# A helical minibinder against the GINS subunit SLD5

The starting design is an 86-residue, four-helix minibinder against SLD5, a subunit of the GINS DNA replication complex of Kluyveromyces lactis.

Target sequence: MSIDIDDILAELDRDTTAVEQNASSYPDQSDRTQGNDVSQIRPADKAVDPVAPTQFNKIDDYQKLITHWKNERMSPELLPYPHHLMTRTLIRIQERIELIETLSMGYLEDNQELTVDSKLPLLCMEAELERLKFLVRSFIRCRLSKIDKYSIYLRQQSELPNNAGLSRLDLLMSKEEVKYHMKHSDILLKLFNNAVLKHLPEELQAVNDTEGSISMIDEPDWNKTVFILVCGGVVDESGIDSKLTTDDDGKHCYSVIIEDLNEEIYLLIGAVYVIRYSVIRDLMTEGRVVLI

Starting binder sequence: HHRRRIRRLARRPRNFLRKLASNESNRERIRRHLDEEEKASSDGSEKEDIGELRELVELFADDDDPANRARAEKLAKAFFASAANS

Every structure and binding effect described here comes from computation, not experiment.

Binder helix 1 follows a largely hydrophobic surface. Its L9 lies against target H184, I187 and L188, its R12 hydrogen-bonds to target S151 and the backbone of D148 and K149, and its P13 and F16 meet target F192. On helix 2, I30 covers target L200 and L204, while H33 and E37 engage target H199. Helix 4 brings F79, F80 and A83 around target A195.

## H33->L

The mutation H33->L is predicted to impair binding relative to the start. The binder's histidine rests against target H199, L200 and P201, where a helix turns into a loop. With leucine, the binder cannot be placed reliably. A flat, polar ring may suit this corner better than a branched hydrocarbon, and H33 stays.

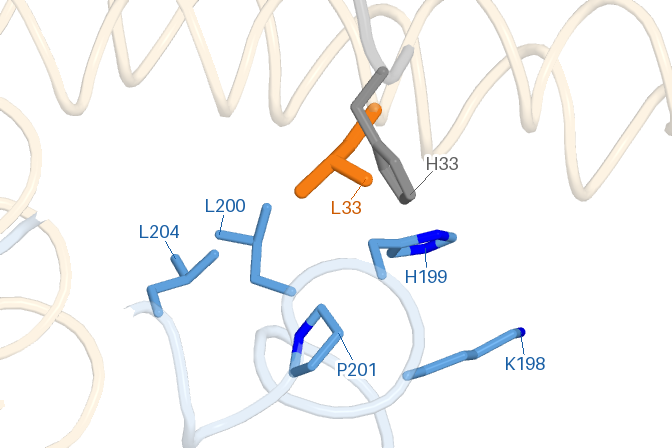
H33->L beside target H199, L200 and P201, with the old side chain in gray, the new one in orange and target residues in blue. Each close-up shows one of several predicted models, with close polar atoms joined by dashes; the text counts only contacts that most of the models share.

## A10->L, R12->Y and K19->I

Combining A10->L, R12->Y and K19->I gives a large predicted loss. Beforehand, binder A10 only grazes target L191, K19 leans on target I214, and R12 supplies its hydrogen bonds. The candidate has no dependable bound model. A rigid tyrosine might be unable to reproduce those bonds, but its effect cannot be separated from the others.

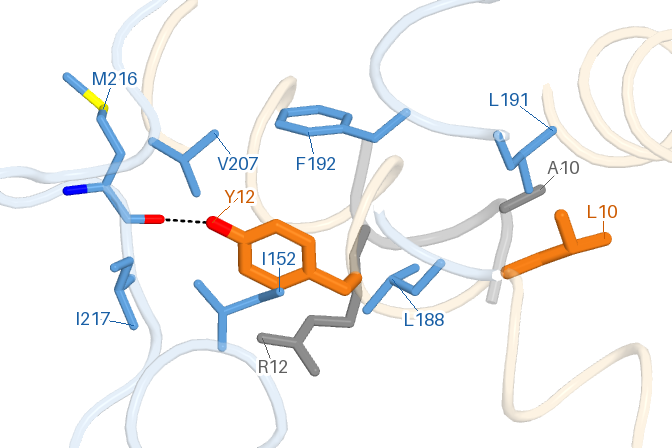
R12->Y and A10->L near target I152, L188, L191 and F192.

## F79->Y

With F79->Y, computed binding goes up. The ring on helix 4 keeps its contact with target A195, and the added hydroxyl hydrogen-bonds to that residue's backbone. The benefit probably comes from adding a polar bond without giving up packing. This candidate becomes the best design so far.

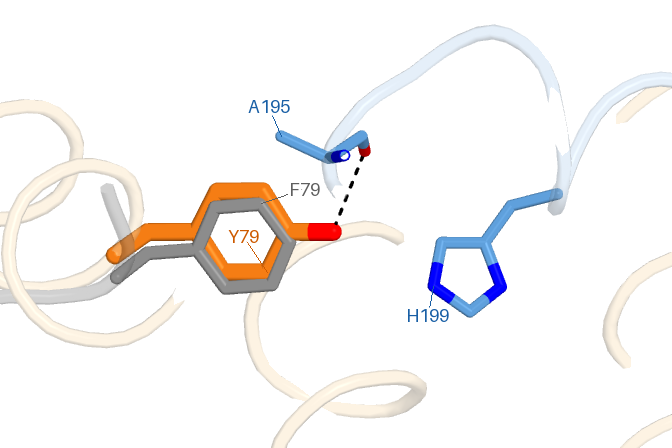
F79->Y beside target A195 and H199.

## F16->K, I30->A and E37->Q

The candidate carrying F16->K, I30->A and E37->Q ranks far worse. Lysine forms a salt bridge with target D218 and a backbone hydrogen bond with S215, but gives up phenylalanine's contacts with V196, L197 and I214. Alanine scarcely reaches target L200 and L204, while glutamine preserves the bond to H199. The new polar contacts apparently fail to repay the lost hydrophobic burial.

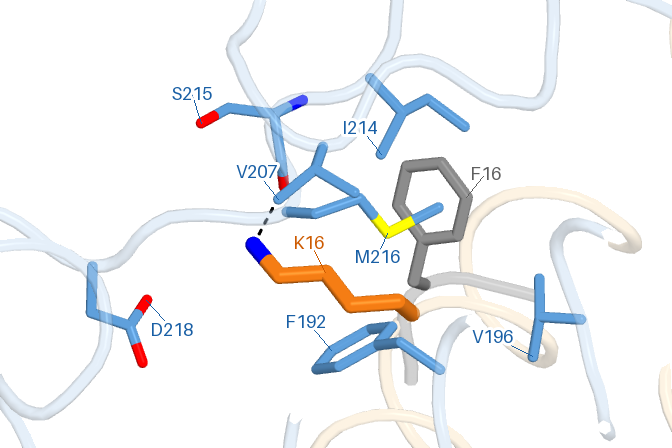
F16->K among target F192, S215, M216 and D218.

## R12->L and I30->P

Together, R12->L and I30->P are expected to reduce affinity sharply. No trustworthy pose emerges, so the explanation rests on chemistry. Leucine cannot replace arginine's hydrogen bonds or its salt bridge to target D218, present in the best design so far. Proline may distort helix 2 where it meets target L200 and L204.

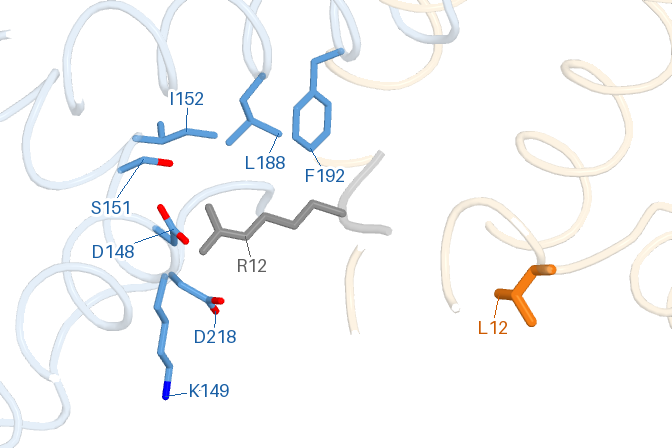
R12->L, overlaid on the earlier design's pose, near target D148, K149 and D218.

## R8->T and L9->A

Computed binding is essentially unchanged by R8->T and L9->A. Binder R8 has no stable partner here, whereas threonine touches target D148 and H184. Alanine loses target H184 but retains I187 and L188. Elsewhere, binder R5 gains a salt bridge to target D6, and binder R12 loses part of its hydrogen bonding. These shifts may cancel, and neither mutation is kept.

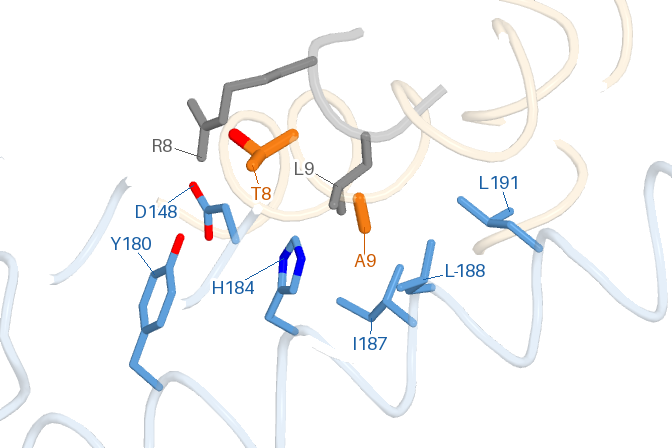
L9->A and R8->T facing target D148, H184, I187 and L188.

## F16->M and L17->M

The pair F16->M and L17->M ranks worse. Binder M16 holds target F192 and L197 and adds M216, but lets go of V196 and I214. Binder M17 now contacts V196, which leucine only brushes. Flexible methionines may cover this patch less effectively than a broad aromatic ring.

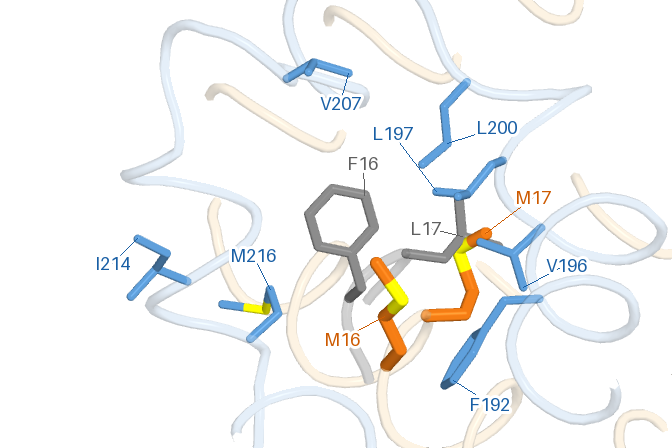
F16->M and L17->M against target F192, V196, L197 and M216.

## L9->I and F16->Y

A predicted gain follows L9->I and F16->Y. Isoleucine keeps leucine's target partners, H184, I187 and L188. Tyrosine stays on target F192 and I214, exchanging V196 and L197 for S215 and M216. Binder R8 gains a salt bridge to target D13 and binder P13 reaches target L188, although the hydrogen bond to target S151 disappears. Helix 1 may sit more favorably, but neither mutation can be credited alone. Both are carried forward alongside Y79.

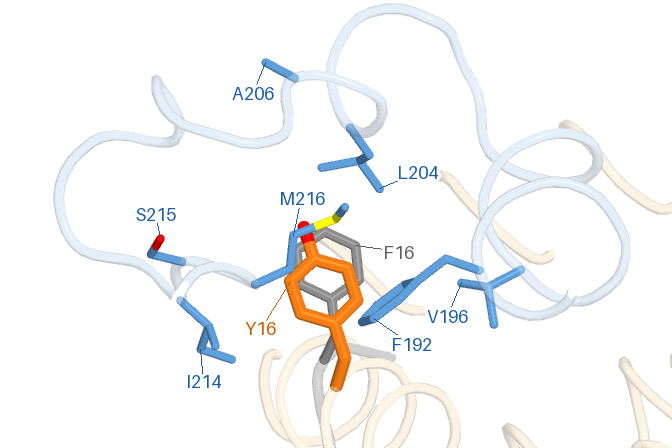
F16->Y beside target F192, I214, S215 and M216.

## I30->N

On its own, I30->N sends computed binding steeply down. Isoleucine sits against target L200 and L204, and with asparagine the binder's placement becomes uncertain. The side chains are of broadly similar size, so polarity is the likely problem: leucine side chains offer an amide no hydrogen bonds in return for the water it sheds.

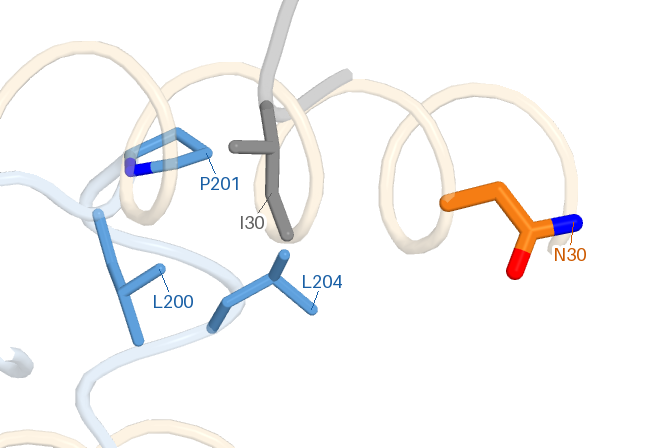
I30->N, overlaid on the earlier design's pose, beside target L200, P201 and L204.

## P13->W, H33->S and Y79->F

Introducing P13->W, H33->S and Y79->F is predicted to impair binding severely, and the complex cannot be modelled with confidence. Tryptophan may crowd proline's place against target L188 and F192. Serine is probably too short to span target H199 to P201, and phenylalanine lacks the hydroxyl that bonds to target A195. Any of these could contribute.

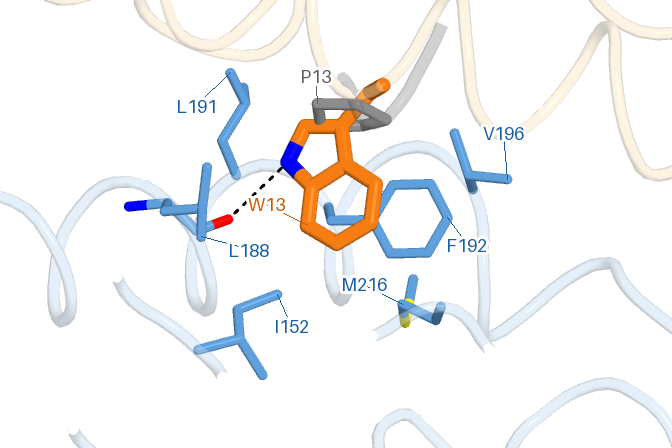
P13->W near target L188, L191 and F192.

## R11->Y, P13->Q and Y16->V

R11->Y, P13->Q and Y16->V produce a large predicted loss, with no reliable pose to inspect. Binder R11 only skims target T16 and E20, but P13 and Y16 both lie against target F192. Surrounding that ring with a polar glutamine and a short valine plausibly weakens the hydrophobic center of the interface.

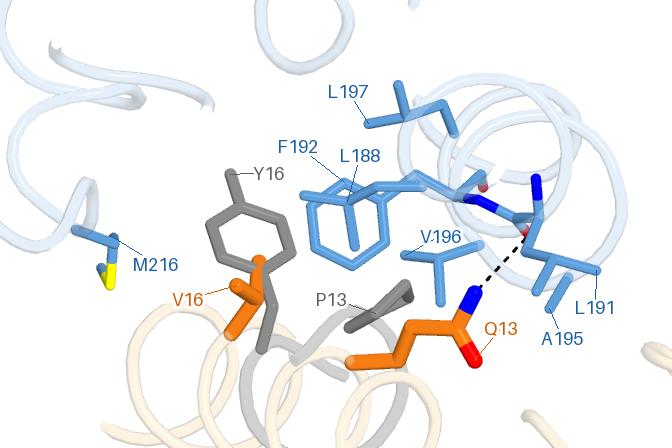
Y16->V and P13->Q near target L188, F192 and M216.

## L20->Y and A84->G

Computed binding goes down with L20->Y and A84->G. Tyrosine keeps target L200 and extends to L204, but binder N26 loses its own contact with L204. Glycine no longer makes alanine's backbone hydrogen bond to target K190, perhaps because it loosens the end of helix 4. The larger ring may simply displace a neighbor.

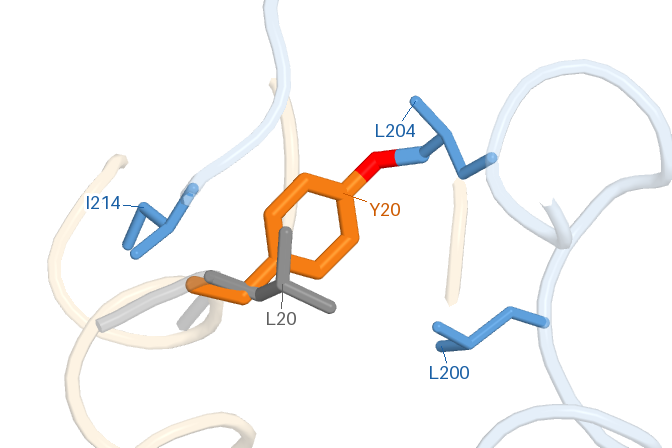
L20->Y beside target L200, L204 and I214.

## A10->S

The A10->S candidate ranks about level with the best design so far and is not retained. Alanine and serine both make only glancing contact with target L191, so the extra hydroxyl seems to have little to add or disturb.

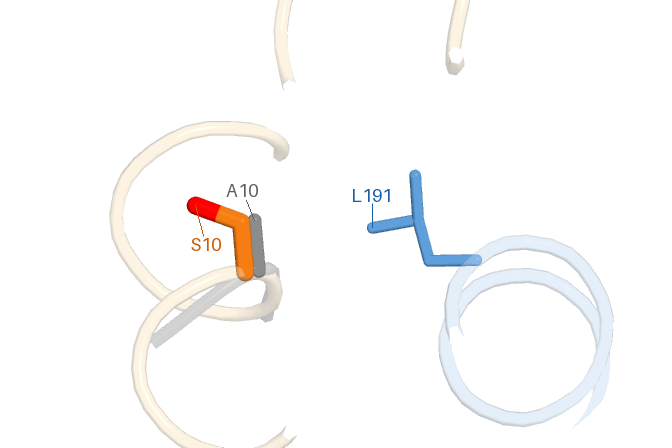
A10->S near target L191.

## R8->V and R29->S

R8->V and R29->S leave expected affinity much as it is. Binder position 29 stays marginal to target P201, E203 and L204. Valine, however, gives up R8's salt bridges to target D13 and D148, its hydrogen bond to Y180 and its contact with T16. The contacts do not explain the neutral result, though exposed ion pairs often contribute little in water. Both arginines remain.

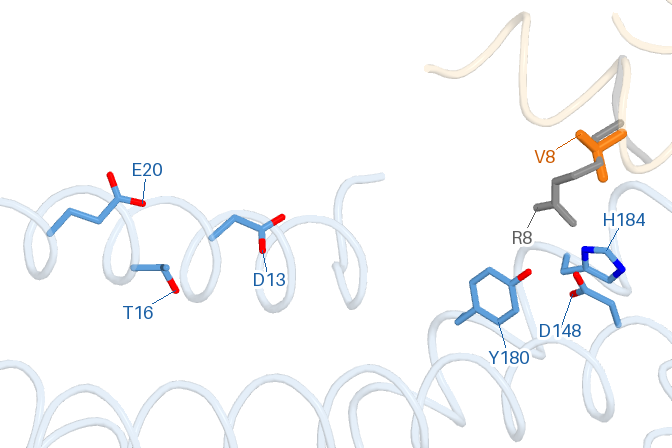
R8->V near target D13, T16, D148 and Y180.

## I9->V, I30->F and I50->W

With I9->V, I30->F and I50->W, the design ranks far worse. Valine preserves the contacts of position 9. Phenylalanine touches target L200 but loses L204. Tryptophan reaches from helix 3 to target H199, while binder H33 and E37 both lose their hold on that histidine. The added bulk may push helix 2 out of position.

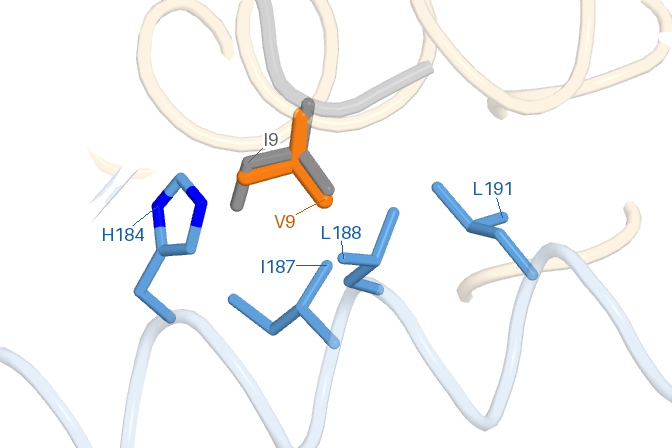
I9->V against target H184, I187 and L188.

## R4->L and I30->E

The combination of R4->L and I30->E is expected to reduce affinity greatly, and its bound arrangement is uncertain. Binder R4 hardly engages target D13 and R14, which makes position 30 the likelier cause. Burying a carboxylate against target L200 and L204 should be costly, in keeping with the asparagine result.

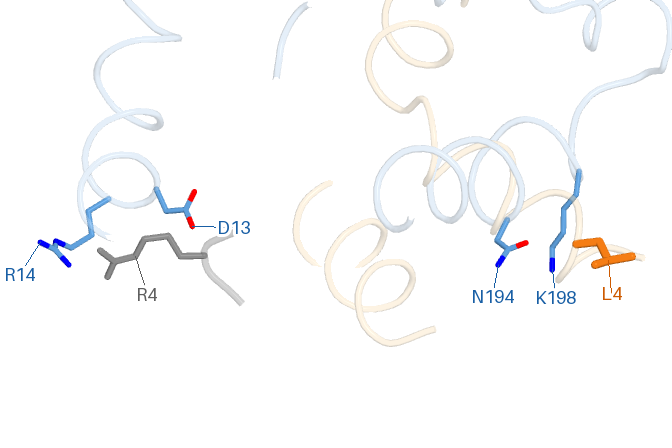
R4->L, overlaid on the earlier design's pose, near target D13 and R14.

## H1->S, R5->Y and R12->Q

H1->S, R5->Y and R12->Q are together predicted to improve binding. Serine drops histidine's contact with target A10. Tyrosine trades arginine's contacts with target D13 and Y180 for packing against H184 and I187 and a hydrogen bond to H184. Glutamine keeps the bonds to the target backbone at D148 and K149 and still lies against L188 and F192, so these contacts evidently need no positive charge.

Elsewhere, binder F80 gains target L191, while binder A84 loses its bond to target K190. The tyrosine is a plausible source of the gain, but no candidate isolates it. All three mutations are kept.

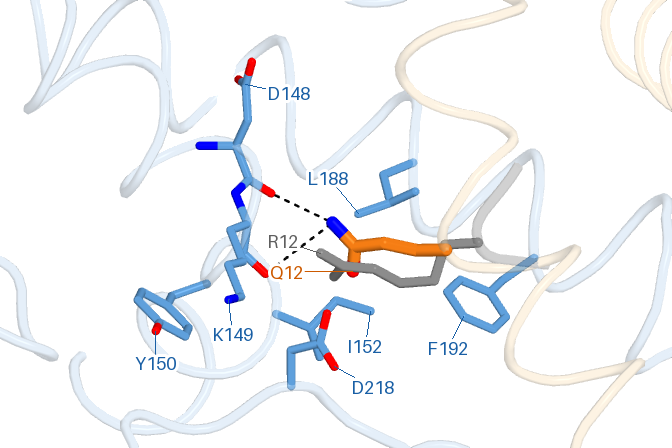
R12->Q beside target D148, K149, L188 and F192.

## The resulting design

The best design overall carries H1->S, R5->Y, L9->I, R12->Q, F16->Y and F79->Y. It ranks far better than the start, and its interface is predicted with confidence.

Final binder sequence: SHRRYIRRIARQPRNYLRKLASNESNRERIRRHLDEEEKASSDGSEKEDIGELRELVELFADDDDPANRARAEKLAKAYFASAANS

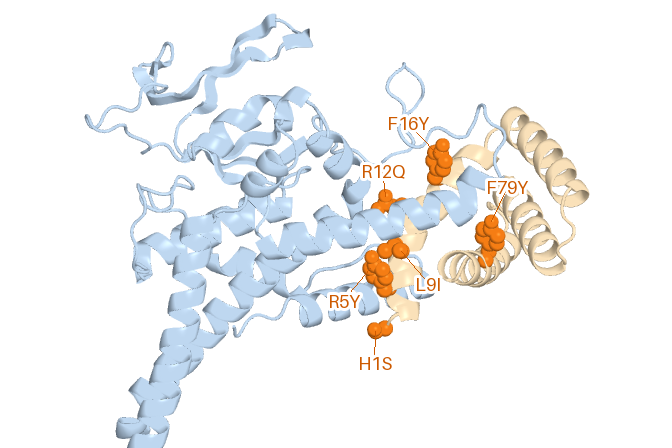
The whole final complex, with the target in pale blue, the binder in pale orange and side chains that differ from the start as orange spheres.

## What SLD5 wants from a binder

The predictions favor a closely fitted hydrophobic interface edged with hydrogen bonds. Binder position 30 gives the clearest lesson, with isoleucine preferred against target L200 and L204. Asparagine alone causes a large predicted loss, and alanine, proline, phenylalanine and glutamate each appear in combinations that rank far worse. Around target F192, the favored designs keep a compact proline at binder position 13 and an aromatic ring at 16, although this evidence comes from combined mutations.

Among the polar groups, single mutations support tyrosine at 79, bonding to the backbone of target A195, and histidine at 33 beside target H199. The best design also has a hydrogen-bond partner for H199 at 37 and a flexible donor at 12 for the target backbone at D148 and K149. Tyrosine at 5 and an aliphatic residue at 9 cover target H184 and I187.

Binder positions 8, 10 and 29 appear more tolerant. The predictions argue against polarity at 30, extra bulk around helix 2, and trading hydrophobic coverage for salt bridges.